# An antibody Fv against a helical face of a nucleotidyl transferase domain

This site asks a binder to handle grease and charge together. Its helices expose leucine, isoleucine and valine right beside arginines and acidic residues, so an antibody has to cover the hydrocarbon without stranding a charged group away from water. The target is a polymerase nucleotidyl transferase domain-containing protein from Candidatus Uhrbacteria, possibly just one domain of it.

Target sequence: MTINEIRNRTKPVFAVNNVTFAGVFGSVARGEGTPSSDIDLLVALRGRRSLLDLIRLQRELEEVLQHRVDLIPIDSLHPRVKPQAMAELCDIYGQRPAL

Starting Fv: VH: EVQLVQSGAEVKKPGASVKVSCKASGYTFTSYFMYWVRQAPGQGLEWIGEILPEYGLSNFNEKFKSRATLTVDTSTSTAYLELSSLRSEDTAVYYCARGLQFDYWGQGTLVTVSS VL: DIQMTQSPSSLSASVGDRVTITCKASQNNFYYSAWFQQKPGKAPKGLIRSGSTLFSGVPSRFSGSGSGTDFTLTISSLQPEDFATYYCQQRGNSSTTFGQGTKVEIK

Co-folded model of the target and the binder:
């Protein structure tokens, strides 16, 4: 699945869930994805969200993409992973937040 | 084939509790939200709450939050709604429905609350 | 909490008529809107999900449309099996609300 296909399919879901930014990272962003690859998404959300709300959003994204999604809030990104994730990040929705 | 099979009709007195079951088959039970909806005689559909079976996390319509409990048994792929402190206006058909899209519904369970 | 107003509450129509049912919601969430059909004594059945996508097996005479807080169900040519009650639904971030229903009766 291409980045453009991901962008098009996910846009309606982000729009209604107060997502202010989303980007693809990981193997799909590097062009190394396979048909079975998870789609790694980095998101920024307006306001506070419960764990249930985040899981619901993840399941909604999985439904429109027909792939497993690893949904990570940008402020929860592990420090060890953050440099590579940010370097390879492909913006698909909204405006990338300032560091 | 996806199926949701609910427990049989119940007759209760005011102040009692009822527990309705919804046994799922034909899909991975933990992969989908389960919703509970009711319909009073001659009335429309009213959402009660949702549960995510994988984690047992639930959320409720504020109207029911103090009296409703949603649980699951993942070993039997069964969801449960318990409603306490029953009143006559709780007389309704209670439905379970699968997933964010409500794509499959149980057959409904009539709960009658009368003196 | 989502407030929803469905109109009309009932209508009479003939086979072959074009029927339109409208819902207005308090939130702009078209992609999380849906339509359900219910016949007496039966569980609801999904018609339209995600605003305009047909559920599997639903005839193409059914369509969903809308923008902002308004959304509609259209039956382009009413058939005898379409006499039922129709409910709109919208799922919000932490809630789900159904419209009051529209009973479609044969004229």
């Amino acid at each position: 699945m291409t980045i453009n296909e991901i962008r098009n399919r996910t846009k309606p879901v982000f729009a209604v869930n107060n997502v202010t930014f989303a980007g693809v990272f990981g193997s799909v962003a590097r062009g190394e994805g396979t048909p079975s690859s998870d789609i790694d998404l980095l998101v920024a959300l307006r306001g506070r969200r419960s764990l249930l709300d985040l899981i619901r959003l993840q399941r909604e994204l999985e439904e429109v993409l027909q792939h497993r999604v690893d949904l990570i809030p940008i402020d929860s990104l592990h420090p060890r992973v953050k440099p590579q994730a940010m370097a390879e990040l492909c913006d698909i929705y909204g405006q990338r937040p300032a560091l | 084939e996806v199926q949701l099979v609910q427990s049989g009709a119940e007759v209760k007195k005011p102040g009692a509790s009822v527990k309705v079951s919804c046994k799922a088959s034909g899909y991975t039970f933990t992969s989908y939200f389960m919703y509970w909806v009711r319909q009073a005689p001659g009335q429309g559909l009213e959402w009660i709450g949702e549960i995510l079976p994988e984690y047992g996390l639930s959320n409720f319509n504020e109207k029911f939050k103090s009296r409703a409990t949603l649980t699951v048994d993942t070993s039997t792929s069964t969801a449960y709604l318990e409603l306490s402190s029953l009143r006559s206006e709780d007389t309704a058909v209670y439905y379970c429905a699968r997933g964010l899209q409500f794509d499959y519904w149980g057959q409904g369970t009539l709960v009658t609350v009368s003196s | 909490d989502i407030q929803m107003t469905q109109s009309p509450s009932s209508l009479s129509a003939s086979v072959g008529d074009r029927v339109t049912i409208t819902c207005k919601a308090s939130q702009n969430n078209f992609y999380y809107s849906a339509w359900f059909q219910q016949k007496p004594g039966k569980a609801p059945k999904g018609l339209i999900r995600s605003g305009s996508t047909l559920f599997s097996g639903v005839p193409s005479r059914f369509s969903g449309s809308g923008s902002g807080t308004d959304f509609t169900l259209t039956i382009s040519s009413l058939q005898p099996e379409d006499f039922a009650t129709y409910y709109c639904q919208q799922r919000g971030n932490s809630s789900t609300t159904f419209g009051q229903g529209t009973k479609v009766e044969i004229k």

The structures and outcomes here all come from computation, and none is measured. Numbering runs sequentially along each chain. Antibody residues are labelled heavy or light, and the parent is the best design so far.

In the starting model, heavy Phe33, Leu52, Tyr55 and Leu57 cover the target's Leu51, Leu52 and Ile55. Heavy Glu50 and Glu54 pair with target Arg56 and Arg59, respectively. Heavy CDR3 lies against the target helix from Arg56 to Glu63, while light CDR1 reaches a second helix at target Pro12 and Val16.

## 1. Light Tyr31→Ser

With light Tyr31→Ser applied, predicted binding stays about the same. This CDR1 tyrosine rests on target Pro12, whereas the serine touches Val16, and neighbouring light Tyr32 stops packing against target Glu60. The ring appears dispensable in this setting, but removing it brings no gain, so the parent stays.

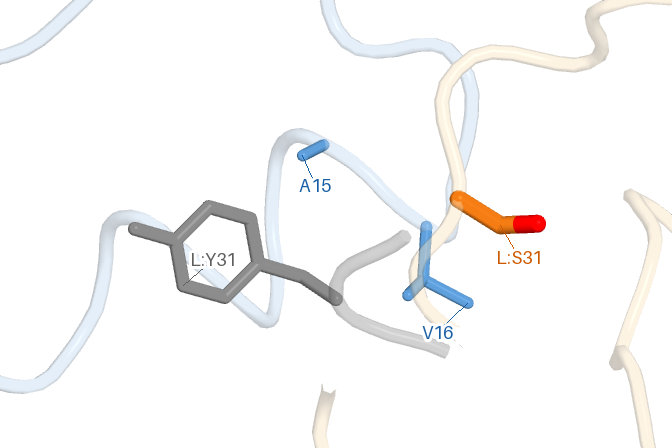
Light Tyr31→Ser near target Ala15 and Val16, with the old binder laid onto the new pose; the old side chain is gray, the new one orange and the target blue. Each close-up shows one of several predicted models, with close polar atoms joined by dashes; some don't hold up in repeat predictions, and the text doesn't count them.

## 2. Heavy Ser31→Glu and Phe33→Trp

The prediction for heavy Ser31→Glu with Phe33→Trp is much weaker binding. In the parent's heavy CDR1, the backbone of Ser31 hydrogen-bonds to target Arg59, and Phe33 lies against target Leu52 and Arg56. The candidate has no reliable placement on the target. The larger indole might be crowded, but this pair cannot tell us which replacement is responsible.

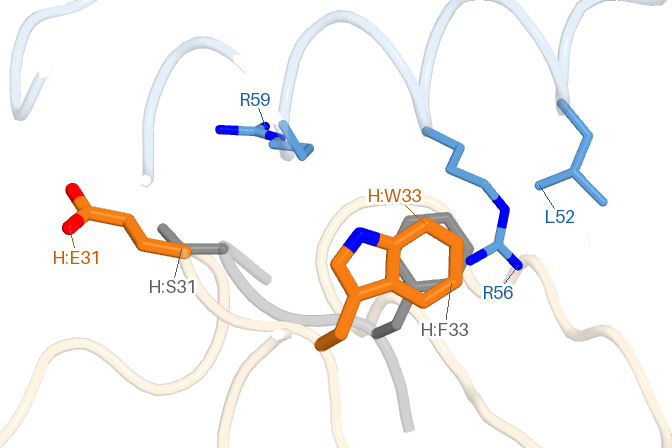
Heavy Ser31→Glu and Phe33→Trp with target Leu52, Arg56 and Arg59.

## 3. Heavy Phe33→Trp and Ser58→Tyr

Heavy Phe33→Trp with Ser58→Tyr is computed to bind far more weakly than the parent. Heavy Ser58, in CDR2, only grazes target Leu52, and with both side chains enlarged the model finds no convincing complex. Tryptophan is common to this candidate and the last, which makes it a suspect, though it has not been tested alone.

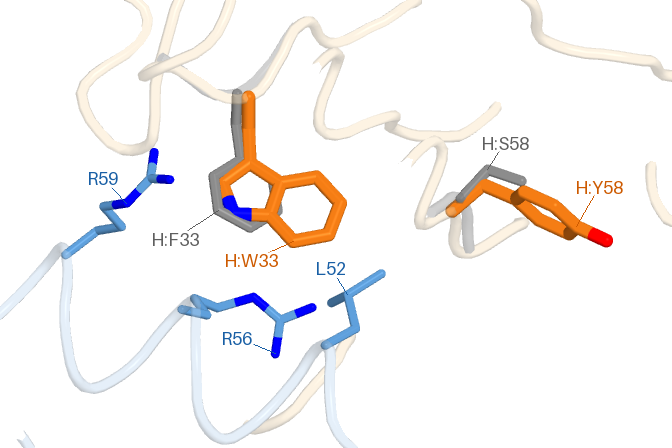
Heavy Phe33→Trp and Ser58→Tyr, laid onto the parent's pose, with target Leu52, Arg56 and Arg59.

## 4. Heavy Ser31→Glu

After heavy Ser31→Glu alone, the antibody is predicted to bind more tightly, and this candidate becomes the parent. The backbone hydrogen bond to target Arg59 persists. No salt bridge appears at this position, so I infer a looser electrostatic benefit from placing an acid near the arginine.

The light chain adjusts too: its Tyr31 now packs on and hydrogen-bonds to target Glu60, while its Tyr32 moves its packing from Glu60 to Glu63. The result also points to tryptophan as the likely trouble in candidate 2.

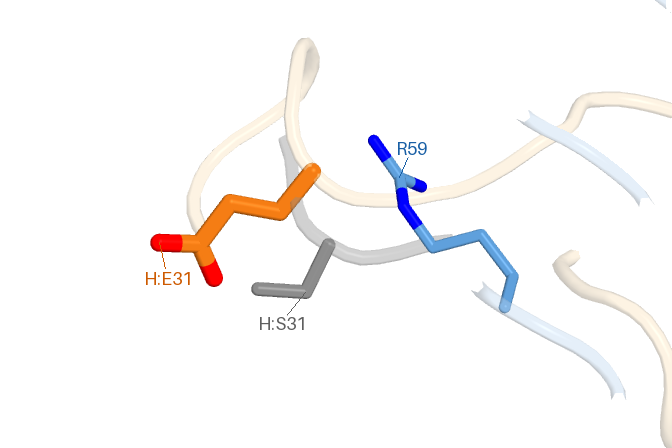
Heavy Ser31→Glu beside target Arg59.

## 5. Heavy Leu57→Phe and light Tyr32→Trp

When you put in heavy Leu57→Phe and light Tyr32→Trp, predicted affinity falls. The heavy CDR2 leucine covers target Leu51 and Leu52, but phenylalanine sits on Leu52 and Ile55. The light tryptophan contacts target Pro12, where tyrosine contacted Glu63.

The whole Fv shifts, gaining a salt bridge from heavy Glu31 to target Arg68 but losing hydrogen bonds from heavy Gln101 to target Glu63 and from light Tyr31 to target Glu60. The added bulk may unseat the antibody, though neither ring can be singled out.

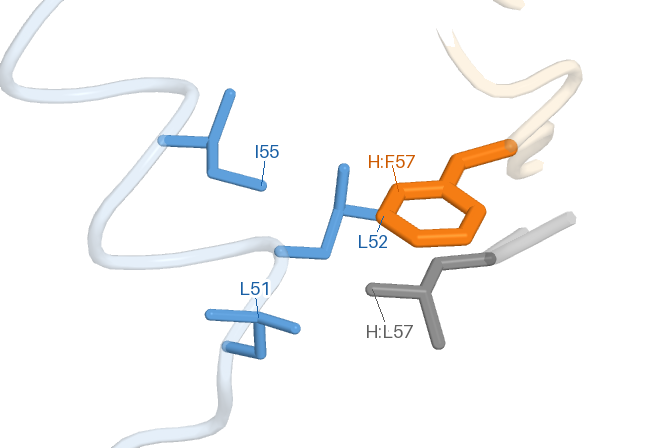
Heavy Leu57→Phe with target Leu51, Leu52 and Ile55.

## 6. Heavy Leu100→His

With heavy Leu100→His, binding is expected to drop sharply. This CDR3 leucine packs against target Arg59 and Glu60, and the histidine candidate yields no trustworthy pose. Long charged side chains have hydrocarbon stems, and leucine probably suits these better than a flat, polar imidazole does.

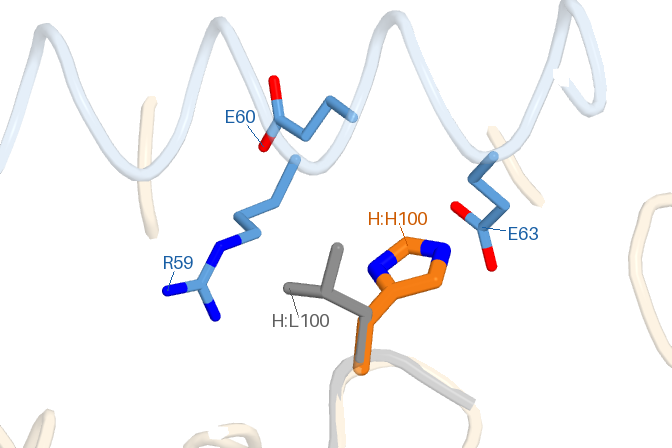
Heavy Leu100→His, laid onto the parent's pose, with target Arg59, Glu60 and Glu63.

## 7. Light Tyr31→Leu and Ser94→Tyr

The prediction for light Tyr31→Leu with Ser94→Tyr is reduced binding. The parent's light Tyr31 spans target Pro12, Val13, Val16 and Glu60, and leucine keeps only Pro12, although light Tyr32 takes over the Glu60 hydrogen bond.

In light CDR3, Ser94 hydrogen-bonds to target Arg56. Tyrosine instead packs on Arg48 and Asp53 and bonds to the Arg48 backbone, while light Asn93 loses its backbone bond to target Val16. The new contacts apparently do not repay the losses, and either replacement could be responsible.

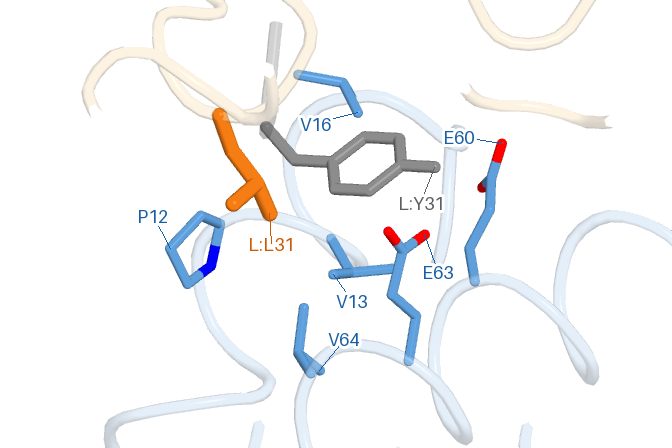
Light Tyr31→Leu with target Pro12, Val13, Val16, Glu60, Glu63 and Val64.

## 8. Heavy Glu31→Lys

Heavy Glu31→Lys is computed to bind more weakly than the parent. The backbone bond to target Arg59 survives, but light Tyr31 lets go of target Val16 and Glu60, and light Tyr32 moves in. Since serine, glutamate and lysine all make the same backbone bond, charge is a plausible explanation: the acid complements the arginine and lysine repels it.

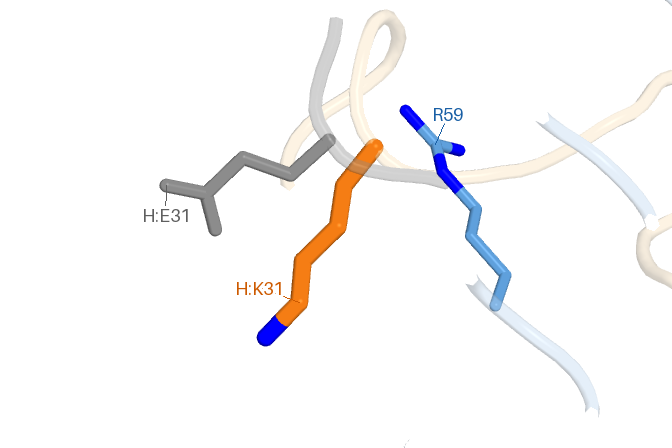
Heavy Glu31→Lys beside target Arg59.

## 9. Heavy Leu52→Asp

After heavy Leu52→Asp, the model predicts far looser binding. The CDR2 leucine rests on target Ile55, and with aspartate no dependable complex emerges. The likely cost is twofold, as a hydrophobic contact disappears and a carboxylate faces a surface that cannot replace its water.

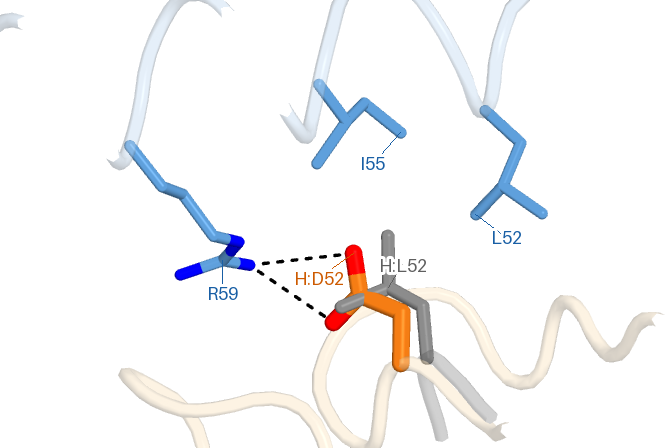
Heavy Leu52→Asp with target Leu52, Ile55 and Arg59.

## 10. Heavy Gln101→Phe

Put heavy Gln101→Phe into CDR3 and predicted affinity declines. Glutamine hydrogen-bonds to target Glu63, whereas phenylalanine can only lean on it. That glutamate also trades a salt bridge with light Arg91 for one with light Arg49, and loses contact with light Tyr32. I read this as a carboxylate preferring a hydrogen-bond donor to a nonpolar ring.

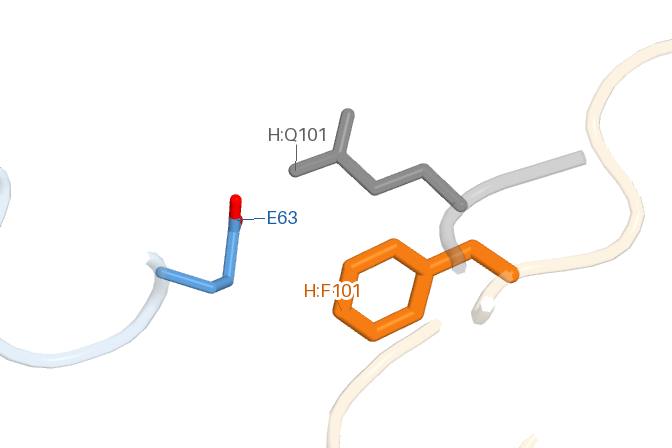
Heavy Gln101→Phe beside target Glu63.

## 11. Heavy Phe33→Tyr

With heavy Phe33→Tyr, predicted binding is greatly reduced. One added hydroxyl on the ring that meets target Leu52 and Arg56 leaves the model unable to place the Fv with confidence. Taken with the tryptophan candidates, this suggests a snug site with little room for extra bulk or polarity.

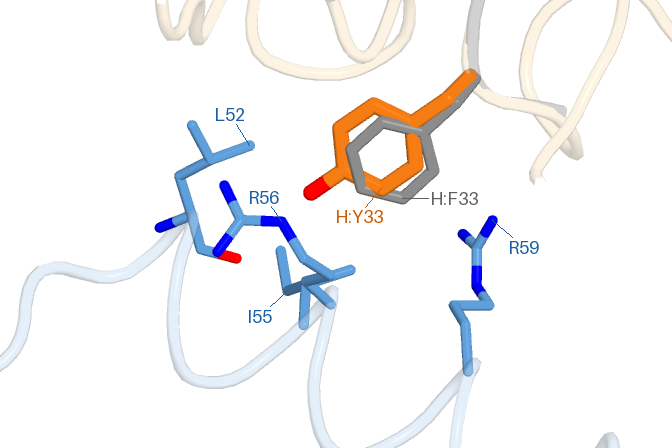
Heavy Phe33→Tyr, laid onto the parent's pose, with target Leu52, Ile55, Arg56 and Arg59.

## 12. Heavy Tyr55→Pro and light Gly92→Asn

For heavy Tyr55→Pro with light Gly92→Asn, the prediction is a large loss of binding. The tyrosine covers target Ile55, the glycine just brushes target Val16, and the candidate has no credible pose. Proline removes an aromatic surface and constrains heavy CDR2, while asparagine could crowd or strain light CDR3. These effects cannot be separated here.

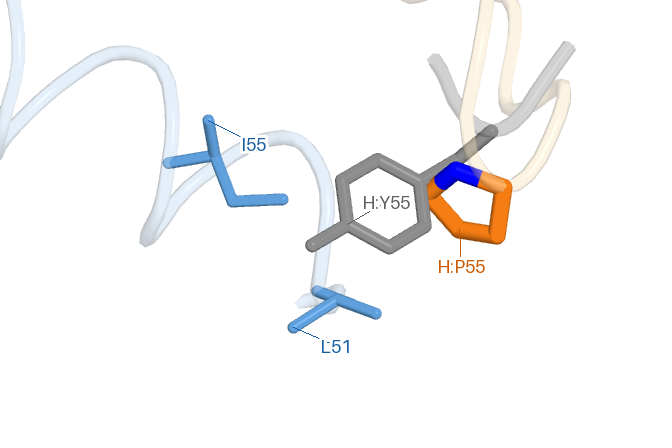
Heavy Tyr55→Pro with target Leu51 and Ile55.

## 13. Heavy Phe33→Tyr and light Tyr31→Lys

Heavy Phe33→Tyr with light Tyr31→Lys is computed to weaken binding. This time the Fv finds a pose, but a shifted one. Heavy Tyr33 lies on target Arg59 instead of Leu52 and Arg56. The lysine gives up tyrosine's broad packing for a salt bridge to target Glu60 and a hydrogen bond to Asn17.

Heavy Leu52 leaves target Ile55, and heavy Leu57 leaves target Leu51. The new polar contacts seem insufficient to offset that lost hydrophobic cover.

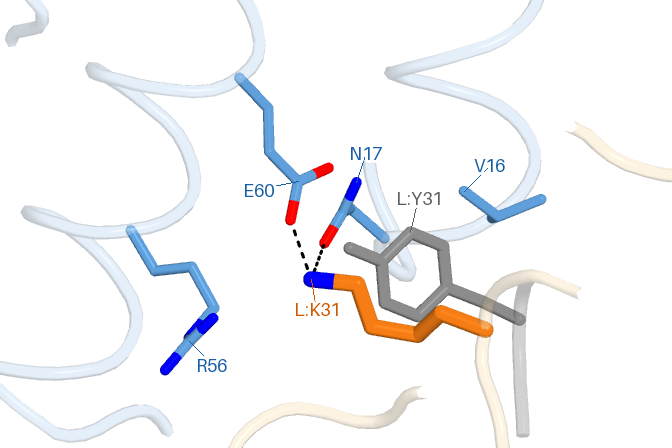
Light Tyr31→Lys with target Val16, Asn17, Arg56 and Glu60, the old binder laid onto the new pose.

## 14. Heavy Tyr55→Gln

After heavy Tyr55→Gln, the antibody is expected to bind more loosely. Glutamine still reaches target Ile55, but an amide probably covers it less well than an aromatic face. Across the interface, light Tyr31 also loses target Val13 and Glu60, so the cost may not be purely local.

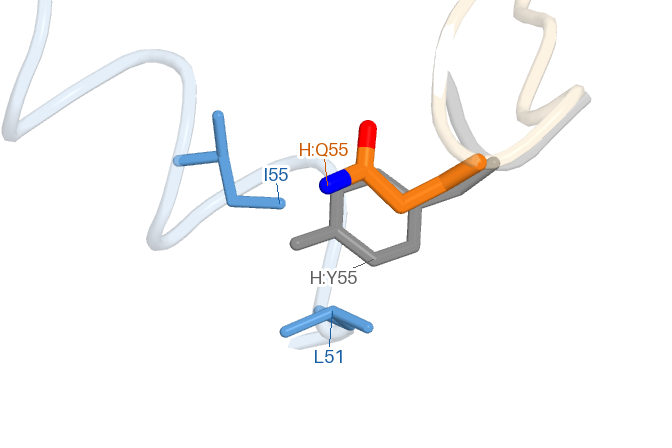
Heavy Tyr55→Gln with target Leu51 and Ile55.

## 15. Light Tyr31→Ser and Thr96→Ile

When light Tyr31→Ser and Thr96→Ile go in together, predicted affinity rises substantially, and this candidate becomes the parent. Serine keeps target Pro12 and Val13 but gives up Val16 and Glu60. Light Tyr32 leaves target Glu63, packs on Pro12 and Val13, and hydrogen-bonds to the backbone of target Arg9. The salt bridge from light Arg91 to target Glu63 is lost.

Perhaps the small serine makes room for its neighbour. Yet it was neutral in candidate 1, before heavy Glu31 was present, and neither threonine nor isoleucine at light 96 contacts the target consistently. Isoleucine might act indirectly through CDR3, but the credit belongs to the pair.

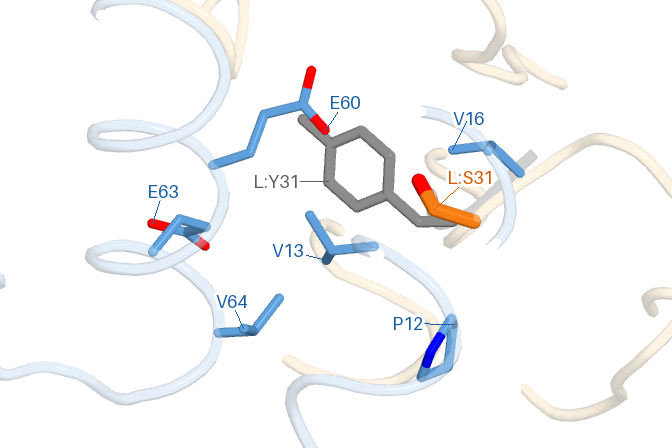
Light Tyr31→Ser with target Pro12, Val13, Val16, Glu60, Glu63 and Val64.

## 16. Heavy Tyr32→Arg

With heavy Tyr32→Arg applied, predicted binding falls steeply. Both side chains make only glancing contact with target Arg59. Heavy Glu54 gains a salt bridge to that arginine, but heavy Tyr55 loses target Leu51, light Ser31 loses target Val13, and light Tyr32 loses its bond to target Arg9. Charge repulsion or a disturbed CDR1 could contribute, though the local contacts do not explain so large a drop.

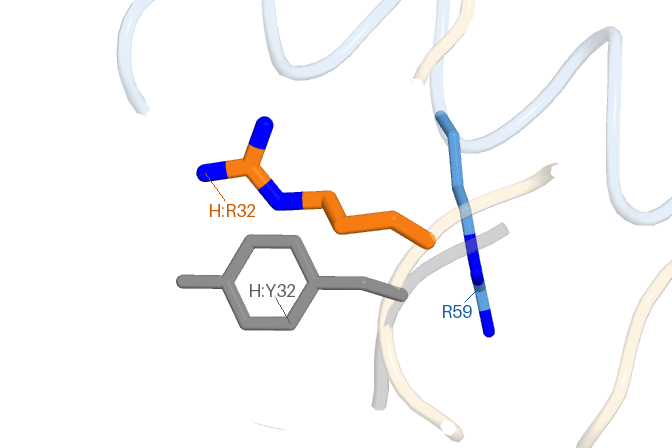
Heavy Tyr32→Arg beside target Arg59.

## What this target asks of a binder

Candidate 15 is the best overall, carrying heavy Ser31→Glu, light Tyr31→Ser and light Thr96→Ile. Its interface is confidently modelled, and it is predicted to bind far better than the starting Fv.

Final Fv: VH: EVQLVQSGAEVKKPGASVKVSCKASGYTFTEYFMYWVRQAPGQGLEWIGEILPEYGLSNFNEKFKSRATLTVDTSTSTAYLELSSLRSEDTAVYYCARGLQFDYWGQGTLVTVSS VL: DIQMTQSPSSLSASVGDRVTITCKASQNNFSYSAWFQQKPGKAPKGLIRSGSTLFSGVPSRFSGSGSGTDFTLTISSLQPEDFATYYCQQRGNSSITFGQGTKVEIK

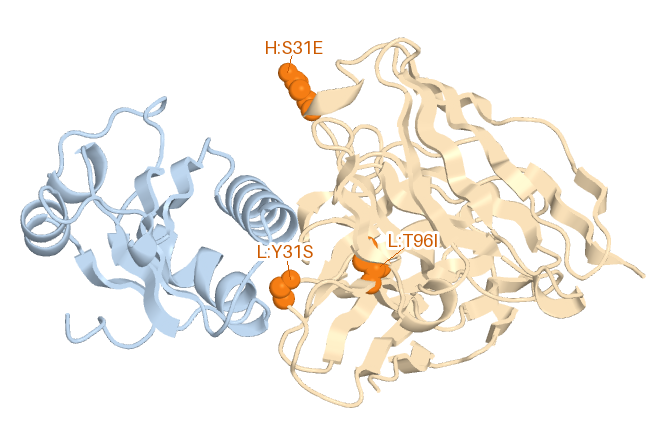
The final complex, with the target pale blue, the binder pale orange and the side chains that differ from the start as orange spheres.

The predictions favor close-fitting hydrophobic cover over target Leu51, Leu52 and Ile55, supplied by heavy Phe33, Leu52, Tyr55 and Leu57, with heavy Leu100 against target Arg59 and Glu60. On the other helix, they favor light Ser31 and Tyr32 over target Pro12 and Val13, in combination with light Ile96.

Around this packing, the models prefer complementary polar groups. An acid at heavy 31 suits target Arg59, and heavy Glu50 and light Ser94 engage target Arg56. Target Glu63 has heavy Gln101 beside it, a salt bridge from light Arg49 and a hydrogen bond from light Ser50.

The predictions argue against enlarging heavy Phe33, putting polar side chains at heavy 52, 55 or 100, placing a nonpolar ring at heavy 101, or adding positive charge at heavy 31 or 32.